A tryptophan, set among hydrophobic side chains with acidic residues nearby, marks the binding site on the flagellar secretion chaperone FliS from Bacillota. The binder is an 80-residue, three-helix miniprotein. All structures and binding outcomes here are computed, not measured.

Target sequence: MAMLNPYQNQPYQQYQQQQIMTAPPDKLLLMLFDGALRFCRQAKNALEEARLEEAHHHIVRVQDIVMELESSLNMDYEISSSLWAIYDYLYRRLVEANIKKDAAILDEVSSFLTELREMWAEVALQVRKEKKMVAGGGDLER

Starting binder: QSLLAILKILAEEYFKNPHGGPSDIMRALVKLLRDIVRKARKSDDDDDDDDDDDDDDDDDARAIVIALYHAMFLDDDDDQ

Folding the sequences together gives this model.
């Protein structure tokens, strides 16, 4: 019955928040996709148990992440219109899933998020590899 | 660049449908993006091979990967 230390979770949450704020940009992006996928799974589980308010809250979390992905786009690049179209589609599908409480739409959104996460992981790997090759070239001349 | 032009056509088709274009257009767009990223990786793996003239698409794929990286990752460390 004794009052639990209310700050025991806050130092852990603050530490996690500090790690997120200091992560490299590519790692942070993948963490956003992983979070969105986790919220999709949680929303689907809630729908299967007819816990509609819980499903609503998880779907809104996915919507918020997709809005963050959209707001992060640098529209100076021509490719960004393609990325914007994809994120806009996912946002609209999430709104429809929430209105209809439709788990099949959540499966569709999860499939797209998985494909995009894998694409972004590969993009980040290729750019890191290219930067590493430039730095490693100096070693060979030694 | 033919790859970037195809990507733009698919995105424009989505925006022409205000009710949200069909999921087939989005599947095609995402599939093409993933194929481009995969193609750019294959170009990196063939560092000992001769440079065929038919590899112009590989250079385009690489340029698209770099553009993808910059479009999503804010590392505009401008020289001030």
């Amino acid at each position: 019955m004794a009052m639990l230390n209310p700050y025991q979770n806050q130092p852990y949450q603050q530490y996690q928040q500090q790690q997120i704020m200091t992560a490299p940009p590519d790692k942070l992006l993948l963490m956003l996709f992983d979070g969105a996928l986790r919220f999709c799974r949680q929303a689907k589980n809630a729908l299967e148990e007819a816990r509609l308010e819980e499903a609503h809250h998880h779907i809104v979390r996915v919507q918020d992440i997709v809005m963050e992905l959209e707001s992060s786009l640098n529209m100076d690049y021509e490719i960004s219109s393609s990325l914007w179209a994809i994120y806009d589609y996912l946002y609209r599908r999430l709104v429809e899933a929430n209105i209809k409480k439709d788990a099949a739409i959540l499966d569709e959104v999860s499939s797209f998020l998985t494909e995009l996460r894998e694409m972004w992981a590969e993009v980040a790997l290729q750019v890191r590899k290219e930067k590493k090759m430039v730095a490693g070239g100096g070693d060979l001349e030694r | 660049q033919s790859l970037l032009a195809i990507l733009k056509i698919l995105a424009e088709e989505y925006f022409k449908n205000p009710h949200g274009g069909p999921s087939d257009i989005m599947r095609a767009l995402v599939k093409l993006l993933r194929d481009i990223v995969r193609k750019a990786r294959k170009s990196d793996d063939d560092d000992d091979d001769d440079d065929d003239d038919d590899d112009d698409d590989d250079d385009d794929a690489r340029a698209i990967v770099i553009a993808l990286y910059h479009a999503m990752f804010l590392d505009d460390d401008d020289d001030q």

At the start, binder helix 3 places L68, M72 and F73 against that tryptophan, target W120. Helix 2 covers target I86, F112 and M119 and pairs arginines with neighbouring glutamates, while helix 1 runs along the target from E78 to Y89.

The first step, I64F, gives a predicted worse binder. Binder I64 only grazes target I79, whereas phenylalanine rests against it. Binder L7 loses its own contact with I79, so the ring may displace useful packing, although binder L68 gains target M119.

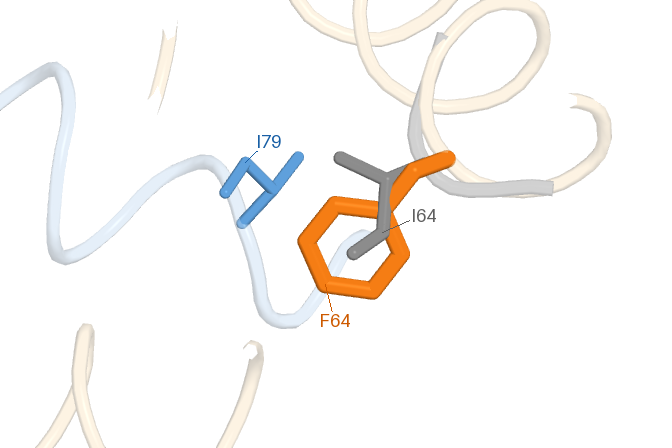
I64F beside target I79, with the old side chain in gray, the new one in orange and the target's residues in blue. Each close-up shows one of several predicted models, with close polar atoms joined by dashes; some don't hold up in repeat predictions, and the text doesn't count them.

With R34Q in place, predicted binding stays about level. Binder R34 forms salt bridges with target E115 and E118 and lies against M119, while glutamine keeps only a contact with E115. These charge pairs therefore appear to add little. The starting design remains the best design so far.

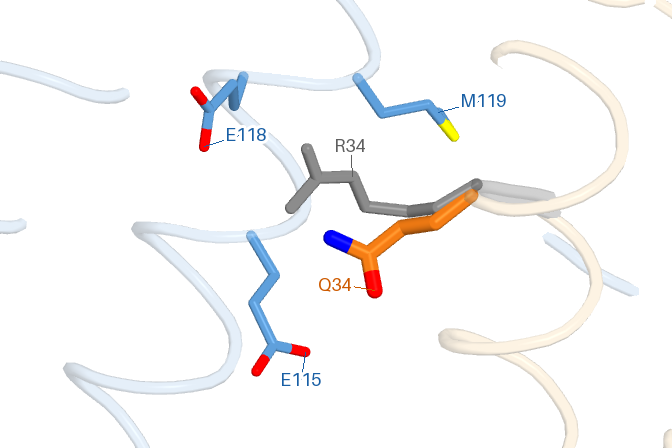
R34Q with target E115, E118 and M119.

Against that design, L4A+L7V+H70K+M72Q is predicted to leave binding about unchanged, and is not kept. Binder A4 no longer reaches target E78 and I79, V7 lacks the backbone hydrogen bond to target S82, and K70 still meets target Y77. Binder Q72 gives up target L73 but hydrogen-bonds to target Y87 and the backbone of target L69. Gains and losses may cancel.

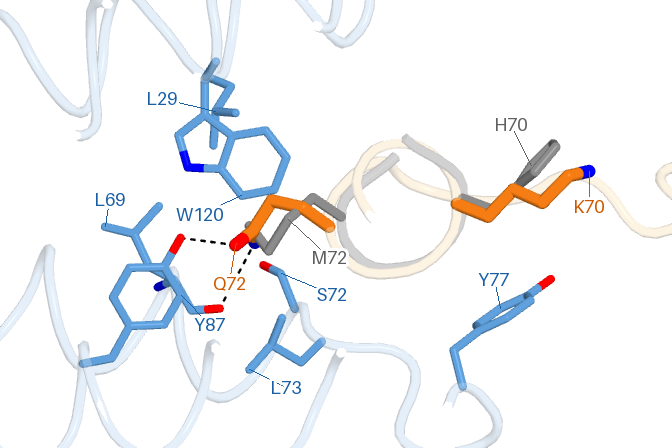
M72Q and H70K with target L29, L69, S72, L73, Y77, Y87 and W120.

The binder is next changed by L33P+A67S+L68M+A71K, and a large predicted impairment follows. No reliable bound arrangement emerges. Previously, binder L33 met target M119, L68 sat among target I79, L83, W120 and V123, and A71 made a backbone hydrogen bond with target N74. Proline may disrupt helix 2 and lysine may crowd the target loop, but neither is tested alone.

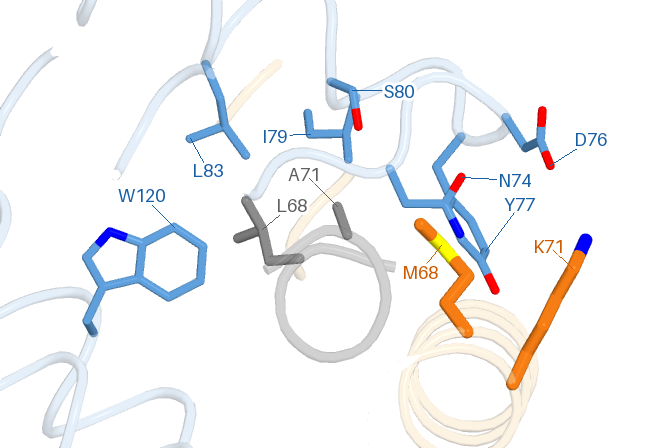
L68M and A71K laid onto the earlier design's pose, near target N74, Y77, I79, L83 and W120.

Predicted binding with S23E improves, and the change is carried forward. Binder S23 scarcely reaches target Y89, E108 and F112. The longer glutamate lies against E108 and F112, and binder R41 gains contact with target Q126. The added packing plausibly outweighs the repulsion expected from a negative charge so close to target E108.

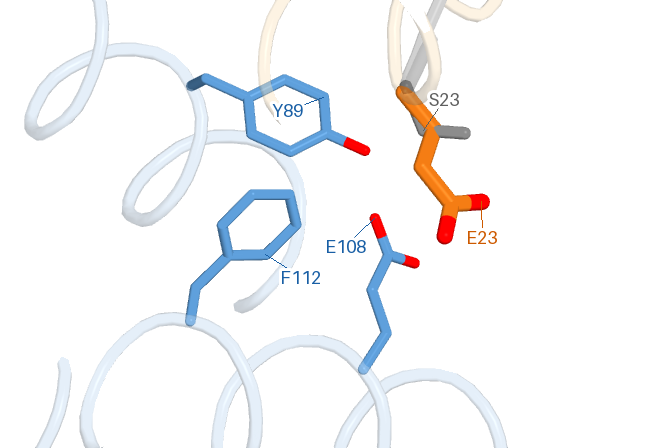
S23E with target Y89, E108 and F112.

The step A11F+A40Y+I66N+L74P yields a much worse binder in the prediction. Binder residue 11 trades target S82 for A85, Y40 hydrogen-bonds to target E130, N66 brushes the target, and P74 meets target P25. However, binder L7 loses its hydrogen bond to target S82, and Y14 loses its packing against target D88 and its bond to the Y89 backbone. A bulky residue 11 may unsettle helix 1, though the cause is not isolated.

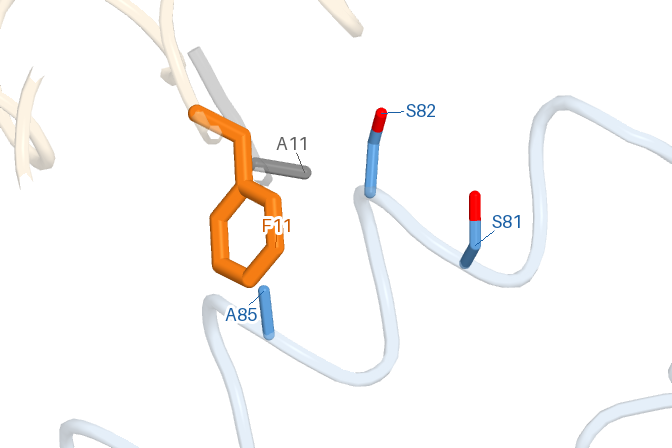
A11F with target S81, S82 and A85.

With R27E+R34K+I64L+F73Y in place, modelled binding falls sharply, and the binder cannot be placed with confidence. Binder R27 had hydrogen-bonded to target S111 and rested on F112, while F73 lay among target P25, D26, L29 and W120. Another acid facing an acidic helix, or a hydroxyl in a largely nonpolar pocket, could be responsible.

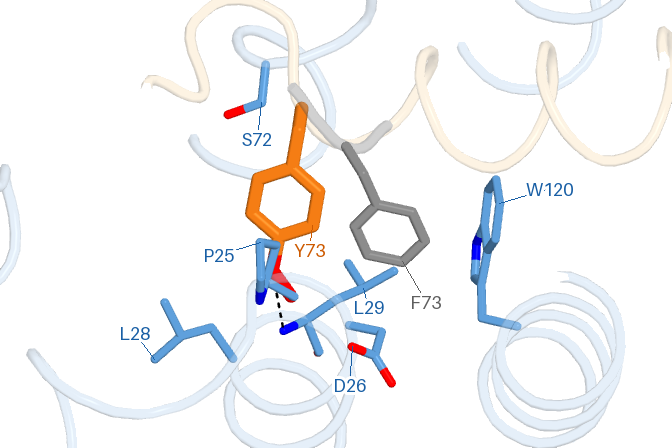
F73Y with target P25, D26, L28, L29, S72 and W120.

Against the best design so far, A11F+R27L+L29Y+D78Y is predicted to give a far poorer binder, again without a dependable pose. Binder A11 and L29 both lay against target S82, with L29 also touching target I86, so aromatic rings may overfill this space. Leucine at binder position 27 also cannot make a side-chain hydrogen bond to target S111.

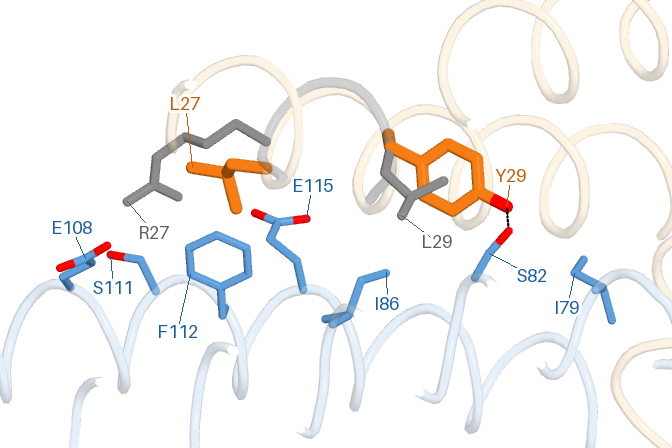
L29Y and R27L with target I79, S82, I86, S111 and F112.

The change F15L+E23M+L68Y+D76P is followed by a severe loss of predicted binding. Binder L15 keeps target W84 but loses A85, M23 retains the glutamate's packing partners, and P76 stays off the target. Binder Y68 gains target Y77 but gives up M119 and V123, while binder L4 detaches from target E78 and I79. Tyrosine may be too large for the leucine's hydrophobic pocket.

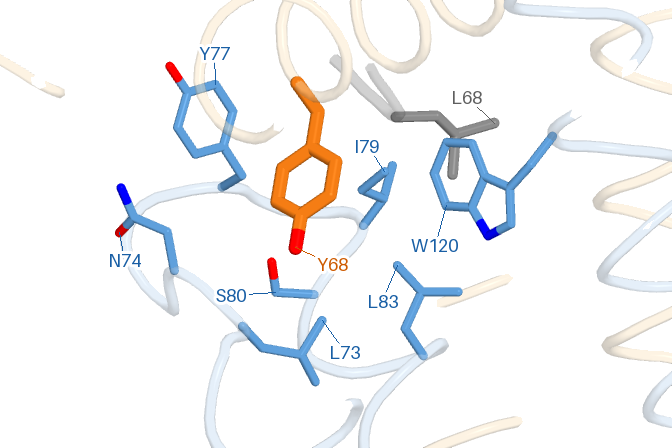
L68Y with target L73, Y77, I79, L83 and W120.

Computed binding with F15W+L33F+A40K+L68Y worsens greatly. Binder W15 adds target D88, F33 spreads from target M119 to I79, S82, L83 and I86, and K40 makes no lasting contact. Yet the pose shifts, Y68 loses target L83, M119 and V123, and binder L4 and L7 leave target I79. Both designs containing L68Y loosen the start of helix 1, which suggests crowding without proving it.

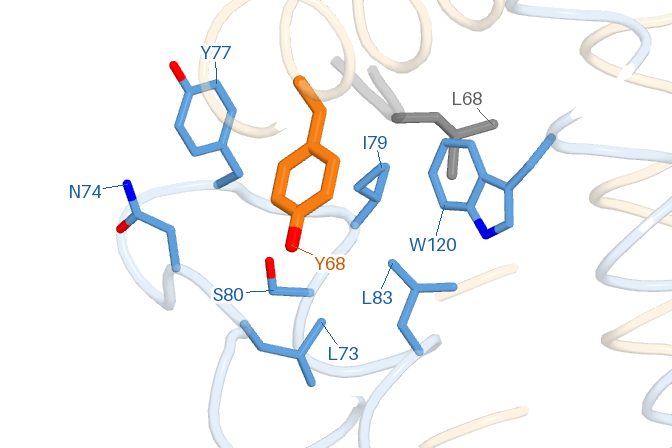
L68Y with target N74, Y77, I79, S80, L83 and W120.

The step I6Q+R34K+D44L+M72Q gives a predicted better binder, and all four changes join S23E in the best design so far. Binder Q6 stays off the target, and K34 preserves the salt bridges to target E115 and E118. Where binder D44 only grazed target K129, leucine lies against Q126, K129 and M133. Binder Q72 remains against target W120 while hydrogen-bonding to target S72, Y87 and the L69 backbone, bonds that suit an amide far better than methionine. The extended packing and these polar contacts are both plausible sources of the gain, but M72Q also appeared in a neutral combination, and neither change can be credited alone.

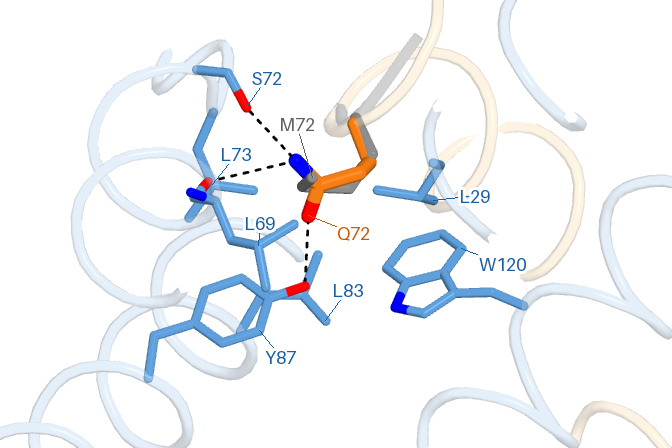
M72Q with target L29, L69, S72, L73, Y87 and W120.

With F15I in place, predicted binding stays roughly level, and the change is not adopted. Isoleucine keeps target W84 and loses A85, while binder A11 gains contact with target S82. An aromatic ring seems unnecessary at this position.

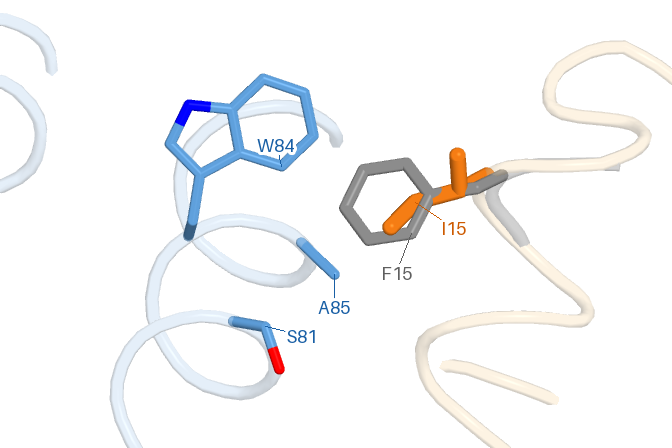
F15I with target S81, W84 and A85.

Relative to the best design so far, L4F+R41A+L44S+Y69E is predicted to leave a much poorer binder, with no trustworthy placement on the target. Alanine cannot form the salt bridge from binder R41 to target E122, and serine offers little of the surface that L44 set against target K129 and M133. Y69E puts a charge where the ring covered target V123 and V127. Together these may undermine binding along the same target helix.

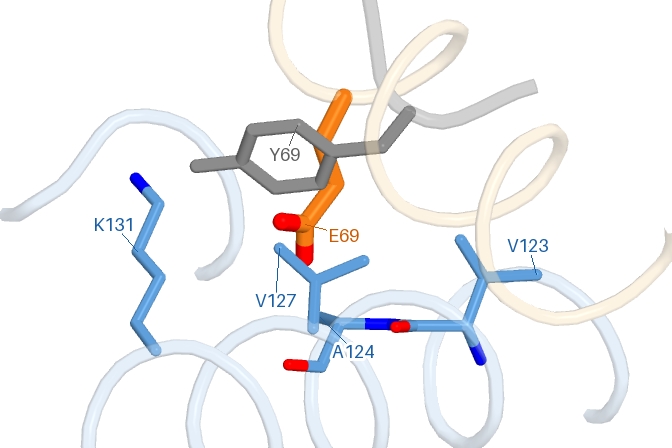
Y69E laid onto the earlier design's pose, near target V123, A124, V127 and K131.

The binder is then changed by Y14W, and predicted binding is impaired. Binder Y14 hydrogen-bonds to target D88, R92 and the backbone of Y89. Tryptophan still lies against target A85, D88 and Y89 and also rests on R92, but makes none of those bonds. The tyrosine hydroxyl thus appears to matter more than extra ring area.

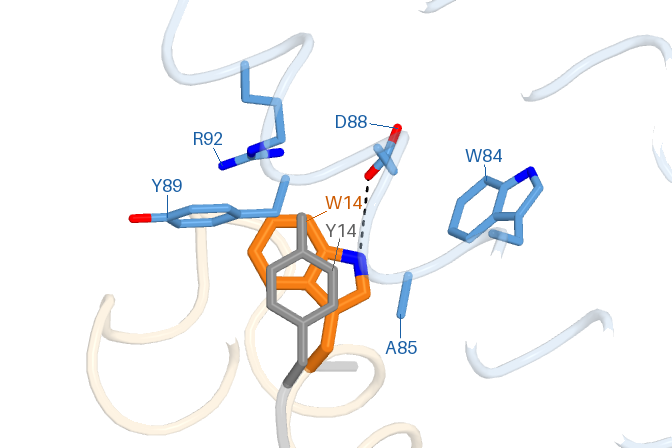
Y14W with target W84, A85, D88, Y89 and R92.

Modelled binding with F15Y holds about steady, so F15 stays. Tyrosine keeps the contacts with target W84 and A85 and adds hydrogen bonds to the backbone of target S81 and A85. These bonds may only repay the cost of taking the hydroxyl out of water.

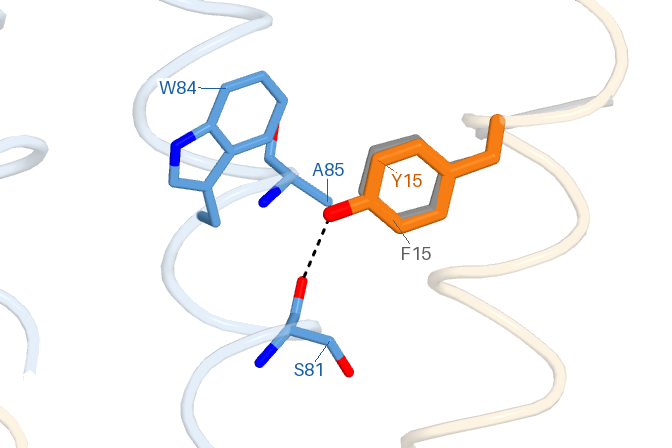
F15Y with target S81, W84 and A85.

The step Y14L+F15L+A40N+Y69K produces what is expected to be a far worse binder, and its bound position is uncertain. Leucine lacks the hydroxyl that binder Y14 presented to target D88 and R92, and lysine brings a charge to target V123 and V127. Both explanations agree with earlier steps, but their shares cannot be separated.

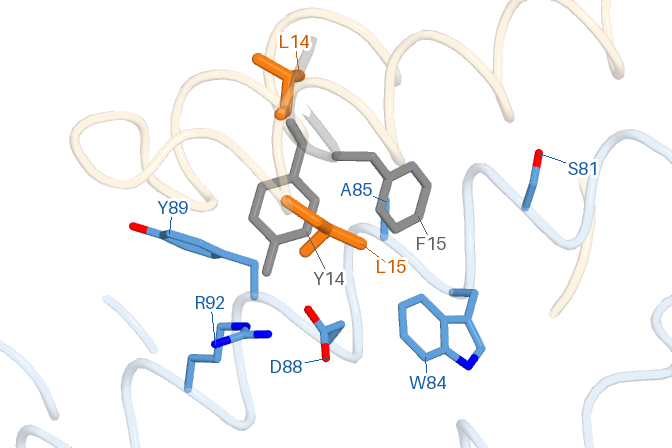
Y14L and F15L laid onto the earlier design's pose, near target W84, A85, D88, Y89 and R92.

With V37I in place, computed binding remains about level, and valine is retained. Isoleucine keeps target E122, V123 and the backbone hydrogen bond to Q126, and also reaches M119. Binder K34 loses M119 and V30 loses target L116, so the extra carbon seems merely to redistribute packing.

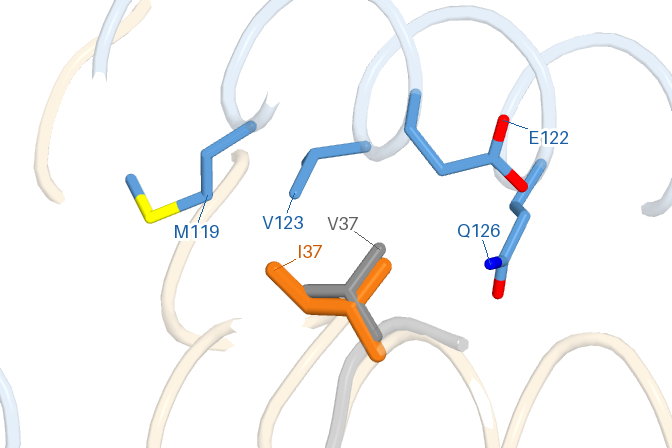
V37I with target M119, E122, V123 and Q126.

Against the best design so far, L4F+L7I+F15M+K34R is predicted to leave binding essentially unchanged, and is not kept. Binder F4 holds target I79 but loses E78, I7 only grazes I79, and M15 covers target W84 and A85 as phenylalanine did. Binder R34 forms a salt bridge with target E118 but not E115, while binder K8 gains one with target E78. These positions appear to tolerate replacements of similar character.

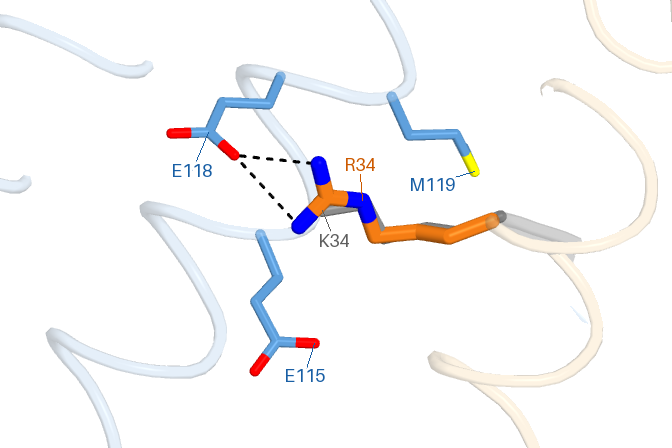
K34R with target E115, E118 and M119.

The best design overall carries I6Q+S23E+R34K+D44L+M72Q. It is predicted to bind better than the start, and its interface is modelled with confidence.

Final binder: QSLLAQLKILAEEYFKNPHGGPEDIMRALVKLLKDIVRKARKSLDDDDDDDDDDDDDDDDARAIVIALYHAQFLDDDDDQ

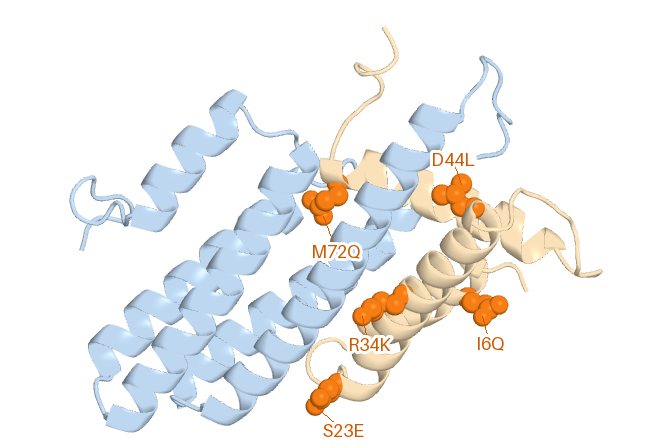
The whole final complex, with the target in pale blue, the binder in pale orange and the side chains that differ from the start as orange spheres.

The predictions favor a binder that fits the hydrophobic surface around target W120 without overfilling it. On helix 3, that means leucine at 68, phenylalanine at 73, a small residue at 71 beside the target loop, and tyrosine at 69 over target V123 and V127, although the evidence for these comes from combined changes. Binder position 72 accepts methionine or a hydrogen-bonding glutamine, and position 64 prefers isoleucine to phenylalanine.

On helix 1, the clearest predicted preference is tyrosine at 14, bonded to target D88 and R92, while position 15 accepts several largely nonpolar side chains against target W84. On helix 2, binder M26, L29, V30, L33 and V37 supply the nonpolar face. Glutamate is favored over serine at 23, where it reaches target F112, and leucine at 44 belongs to a favored combination. Position 34 tolerates arginine, lysine or glutamine. The predictions argue against losing the Y14 hydroxyl and, less directly, against proline within helix 2, charge at binder position 69, and larger aromatic residues at binder positions 11, 29 and 68.